Nanobody design against Na(+)-translocating NADH-quinone reductase subunit F

The target was bacterial Na(+)-translocating NADH-quinone reductase subunit F, or a domain of it: MVESKKNIHELGVNYINDLLERVGFTIHEVNVDPDHHFQIYAQFKERALLIAVRTAYHPGAGTIDETMRQRLVEEARQLKAVPHFAGLSLTTSAANDSQLDNIDEEGTYEIFFSGMIAVR

The starting nanobody, numbered sequentially along its chain, was: EVQLVESGGGLVQAGDSLRLSCTASGRGFSDYDYAWFRQAPGKEREFVSVISLRFGILDYADSVRGRFSISADSAKNTVYLQMNSLKPEDTAVYYCAVDESGNSNDYDKAELYDHWGQGTQVTVSS

Here is the predicted structure of the unmutated complex.
Amino acid sequence: MVESKKNIHELGVNYINDLLERVGFTIHEVNVDPDHHFQIYAQFKERALLIAVRTAYHPGAGTIDETMRQRLVEEARQLKAVPHFAGLSLTTSAANDSQLDNIDEEGTYEIFFSGMIAVR
Amino acid sequence: EVQLVESGGGLVQAGDSLRLSCTASGRGFSDYDYAWFRQAPGKEREFVSVISLRFGILDYADSVRGRFSISADSAKNTVYLQMNSLKPEDTAVYYCAVDESGNSNDYDKAELYDHWGQGTQVTVSS
């Protein structure tokens, strides 16, 4: 694998950030550190989200371990936000599609994402 | 203005699966929050699941998490609830509800929703 795992992590975080902005969220904080329990803190009116974003290469999808889940839930409680998890899957099969948003310098990819799931 | 019609209920045995549908009429399907609630005899309506189509957000009540899955097909203006590993405790009338504002963390409260379907009965025998 030529690309590092932290490189695809940042791509996934940026993907979710862009999606939230497009649908009208105000972004309070973005954190691209994969060892941090959350990556995005965002708000739409009274709806506040604290989001852990994880990205993996297809056929996998990003996952969150129990320790990070517990930290996410606890900080969301303190912020009066709802904790969410976005698990993304990235493929390099999109190399022929130059229209993919936020494409990097080494090639093109597609990100697959089926929704942010509230966690407890 | 928005009308919701549930379907797919029935009598099944414990351990079975069932898929409920909620078809919405009117405009703006993809901008709304859709929730499933259920009401067992003698009990209050309880939250089951929500999908925020505008924001791509999902949530589930603890009692169904891991067993139920909510989804939508915007081409059919339909929200689905896939119910797996059904238990007798899942026996209830299931209601679809819509919140056109999509701006509240209180989506698990029945009071948020002014538009409800008529419900579909699910009965799970042991």

All structures and binding effects were predicted from computer models, not measured.

The first round, G56V in CDR2, was predicted to strengthen binding. Glycine had offered only a backbone hydrogen bond to target M116. Valine kept it and added packing against target F113 and G115, probably burying more surface, while binder S104 gained a backbone hydrogen bond to target R47. This became the parent sequence.

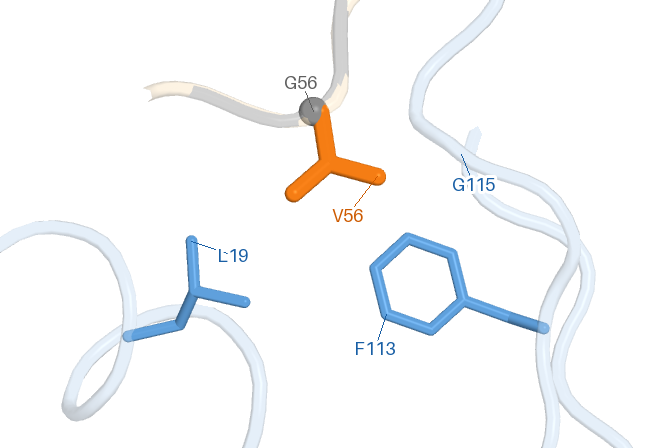
G56V beside target L19, F113 and G115, with the old side chain gray, the new one orange and target residues blue. Throughout, dashed lines are the polar contacts of just the one model drawn; the text counts only contacts that most of the models share.

Next came I57L and, in CDR3, Y107M, which together were predicted to boost binding. Leucine retained isoleucine's contacts with target L49, H84 and M116 and also reached R47, against which methionine packed where tyrosine had only grazed. Binder Y60 gained a backbone hydrogen bond to target R120, although V56 left target F113. Closer packing around R47 may explain the gain, and both replacements were kept.

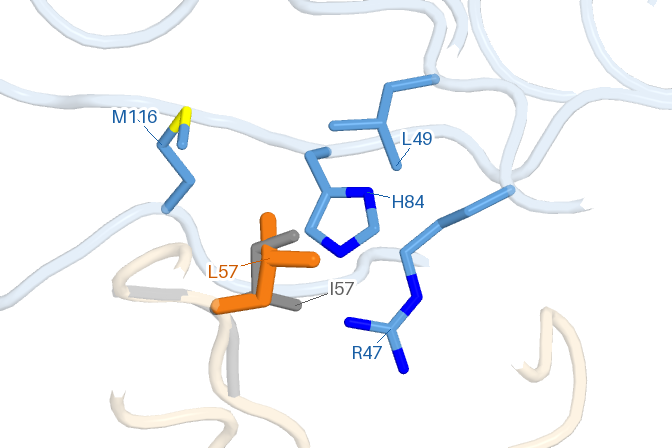
I57L with target R47, L49, H84 and M116.

S104I with D108E left predicted binding essentially unchanged. Isoleucine added packing on target F44 and R47, but binder D33, S52 and F55 lost their contacts with R47. Position 108 gave up its salt bridge to target R120, while binder D62 formed one. The gains and losses seemed to cancel, and the parent sequence stayed.

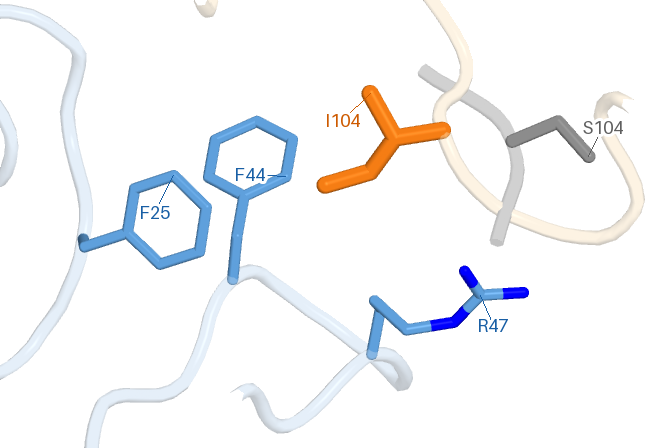
S104I near target F25, F44 and R47, with the old binder laid onto the new pose.

L58E was predicted to weaken binding and was dropped. Both side chains lay against target I117, and both backbones hydrogen-bonded to target M116 and A118. The contacts therefore did not explain the loss, though a carboxylate beside isoleucine may shed water without finding a compensating partner.

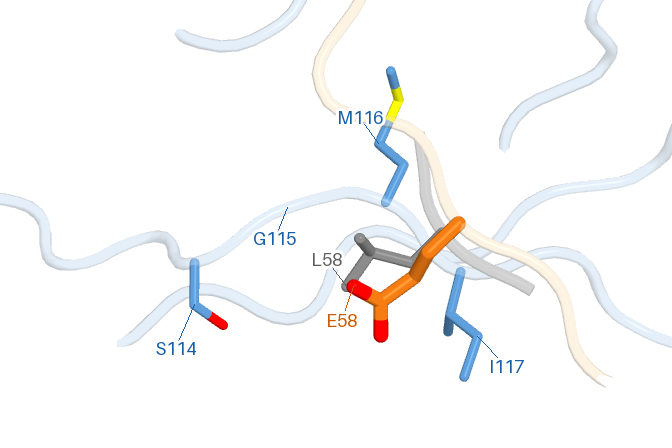
L58E alongside target S114, G115, M116 and I117.

Combining L53P with D106Y was predicted to strengthen binding. Position 53 made no lasting target contact before or after, whereas tyrosine settled on target V82, where aspartate had had no steady partner. Binder R54 and N103 gained packing on target V23 and E46, respectively, and M107 loosened from target R47. The new hydrophobic contact was a plausible cause, but proline might also have shaped CDR2. Both entered the parent sequence.

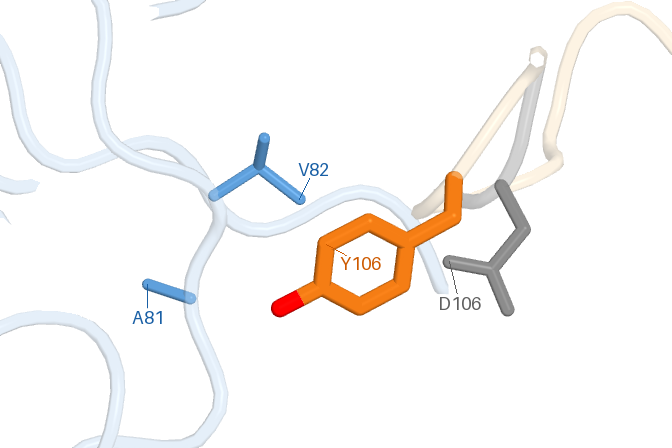
D106Y next to target A81 and V82.

Predicted binding diminished with D33E in CDR1, which was set aside. Glutamate preserved the salt bridge to target R47, but hydrogen bonds from binder S52 and G102 to R47, and from N103 to target E46, disappeared. One extra methylene apparently disturbed the network around the arginine.

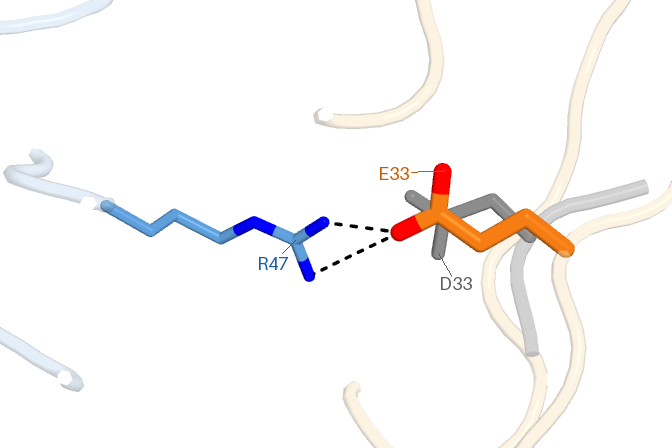
D33E with target R47.

D59Q and S104L together were predicted to weaken binding greatly, and neither was kept. Glutamine still touched target A118 but lacked aspartate's salt bridge to R120. Leucine added packing on target F25, F44 and R47, yet binder D33, S52 and L57 all lost contact with R47. The resemblance to the S104I round suggested that bulk at 104 competes with the arginine's polar partners.

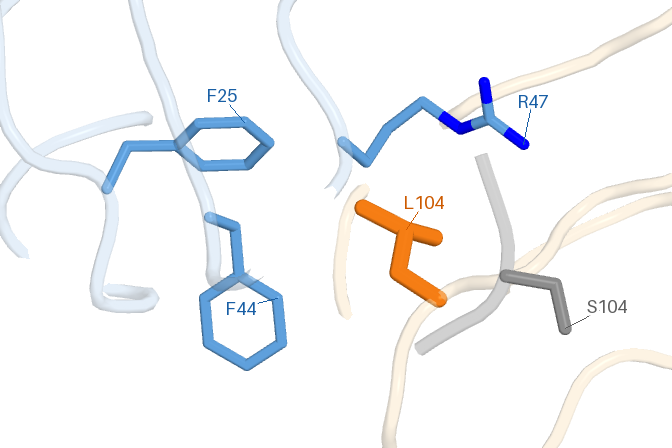
S104L near target F25, F44 and R47, with the old binder laid onto the new pose.

The pair L57W and D108Q was predicted to diminish binding sharply and was discarded. No reliable binding arrangement emerged, so the new contacts were unknown. Tryptophan may have overfilled leucine's niche among target R47, L49, H84 and M116, and glutamine removed a charge that had paired with target R120.

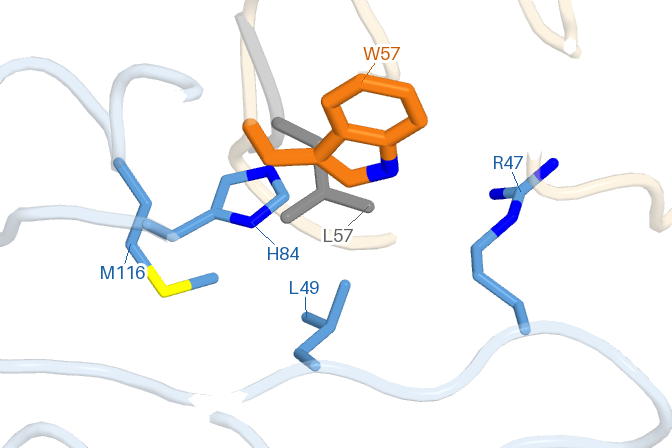
L57W at target R47, L49, H84 and M116.

On its own, D59L was predicted to weaken binding severely, leaving the parent sequence in place. Leucine maintained packing on target A118, but the salt bridge to R120 vanished, along with hydrogen bonds from binder Y60 to R120 and from binder R65 to A118. Like the D59Q round, this pointed to a need for negative charge here.

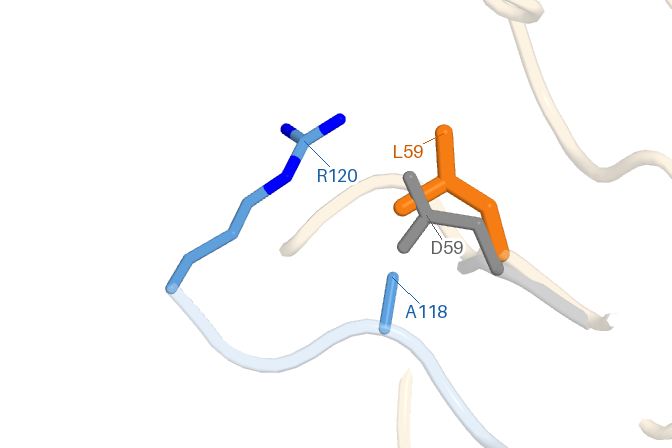
D59L beside target A118 and R120.

M107Y with D108E was predicted to diminish binding and was not retained. This time glutamate preserved the salt bridge to target R120. Tyrosine, like methionine, made only glancing contact, but binder Y106 came off target V82, perhaps the costlier change.

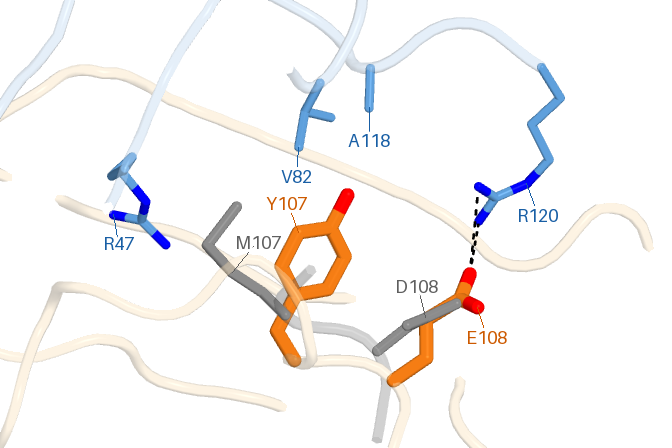
M107Y and D108E with target R47, V82, A118 and R120.

For L57Y with Y106R, the prediction was much weaker binding, and the pair was abandoned. The model could not place the nanobody with confidence. A ring at 57 may again have crowded the niche by target L49 and H84, while arginine replaced the tyrosine that had covered target V82. The two effects could not be separated.

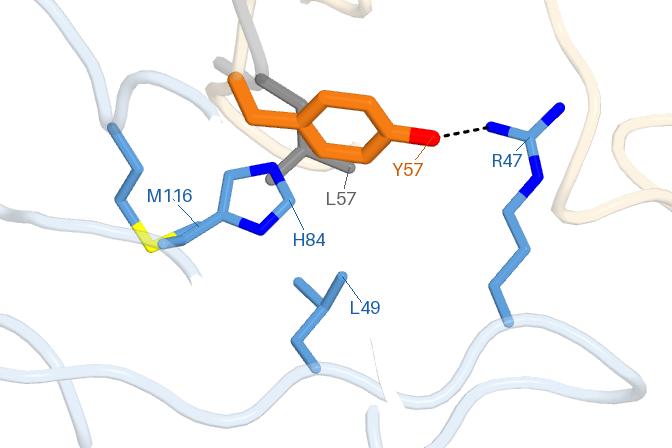
L57Y at target R47, L49, H84 and M116.

R54E with M107Y was predicted to weaken binding, so the parent sequence stood. Arginine had packed on target V23 and donated a hydrogen bond to its backbone, whereas glutamate scarcely reached it. Y107 only brushed the target, and binder Y106 again lost target V82, hinting that the neighboring tyrosines interfere.

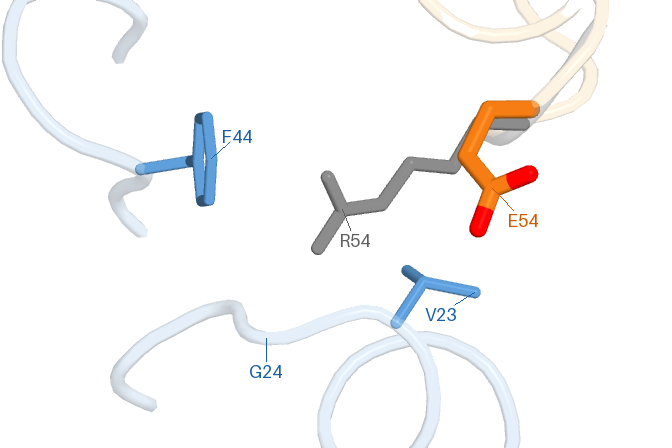
R54E near target V23, G24 and F44.

R54K and V56A made no appreciable difference to predicted binding and were not adopted. Lysine still packed on target V23 but lacked arginine's hydrogen bond. Alanine lost valine's contact with target G115 while preserving the backbone bond to M116. Neither lost contact seemed essential in this combination.

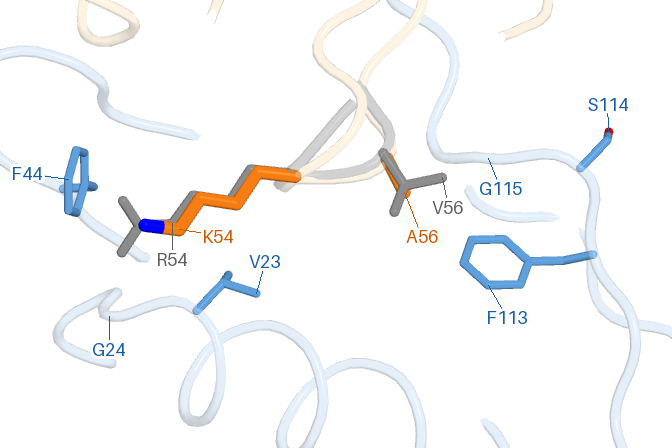
V56A and R54K with target V23, G24, F44, F113, S114 and G115.

A large drop in predicted binding followed S52I with L57H, and both were discarded. No dependable model of the complex resulted. Isoleucine could not supply serine's side-chain hydrogen bond to target R47, and histidine put a polar ring into leucine's largely hydrophobic niche. Either could have been responsible.

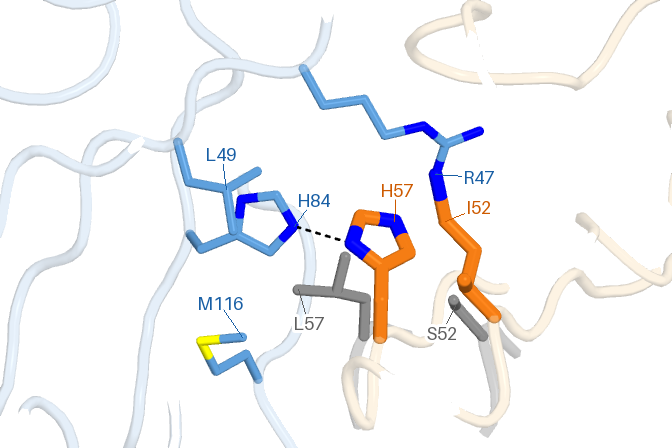
L57H and S52I with target R47, L49, H84 and M116.

F55Y was predicted to diminish binding and was left out. Both rings packed against target V23, F25, F44 and R47, but binder R54 lost its hydrogen bond to the V23 backbone. The added hydroxyl may have sat poorly in this mostly nonpolar patch.

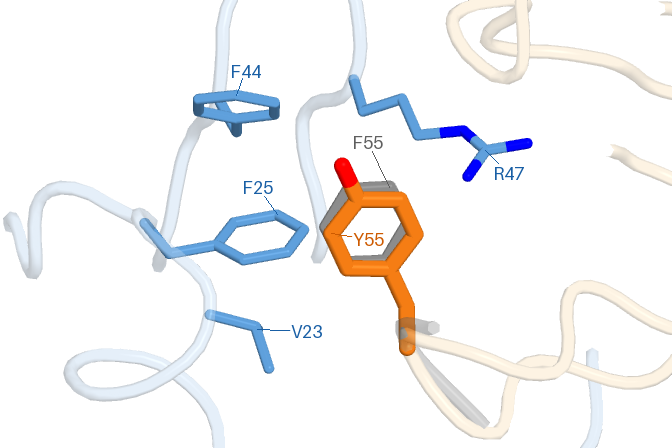
F55Y among target V23, F25, F44 and R47.

Together, D33V and V56F were predicted to weaken binding and were not carried forward. Phenylalanine traded contact with target G115 for L19 and F113. Valine at 33, however, abolished the salt bridge to target R47, and binder S52 lost its hydrogen bond there too. Damage to that network probably outweighed any benefit from the ring.

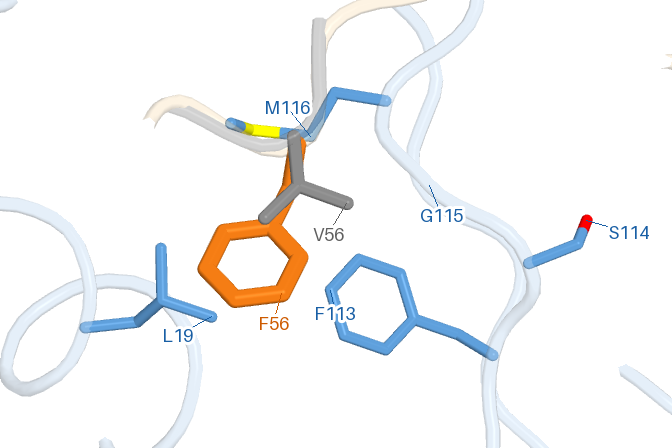
V56F with target L19, F113, S114, G115 and M116.

The best design came from round five and carried L53P, G56V, I57L, D106Y and Y107M. It had a confidently modelled interface and was predicted to bind far more strongly than the starting nanobody.

Its sequence was: EVQLVESGGGLVQAGDSLRLSCTASGRGFSDYDYAWFRQAPGKEREFVSVISPRFVLLDYADSVRGRFSISADSAKNTVYLQMNSLKPEDTAVYYCAVDESGNSNYMDKAELYDHWGQGTQVTVSS

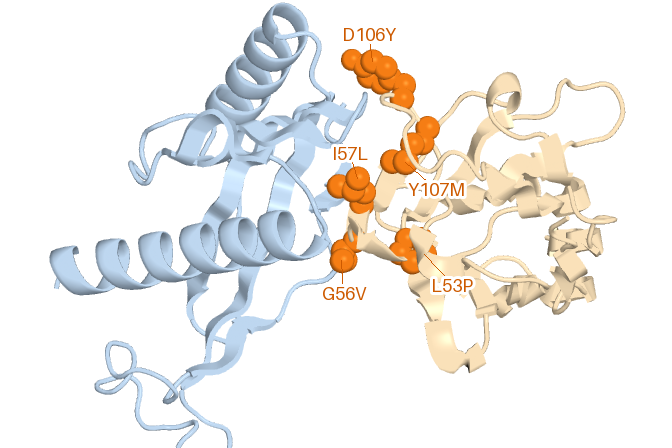
The final complex, with the target pale blue, the binder pale orange and side chains that differ from the start as orange spheres.

Overall, the predictions favored a binder that paired its CDR2 backbone with target M116 and A118 and satisfied two target arginines. R47 was best served by the short binder side chains D33 and S52, with a small residue at 104. R120 called for an acid at binder position 59, supported by D108.

Around these anchors, the predictions favored modest hydrophobic packing from the binder: F55 against target V23, F25 and F44, V56 beside G115, L57 by L49 and H84, L58 on I117, and Y106 on V82, with methionine next to it at 107. Arginine or lysine suited position 54. They argued against neutralizing 59, lengthening 33, adding a hydroxyl at 55 or putting an acid at 58. Rings at 57, an acid at 54 and tyrosine at 107 also looked unfavorable, although each was tested only alongside another replacement.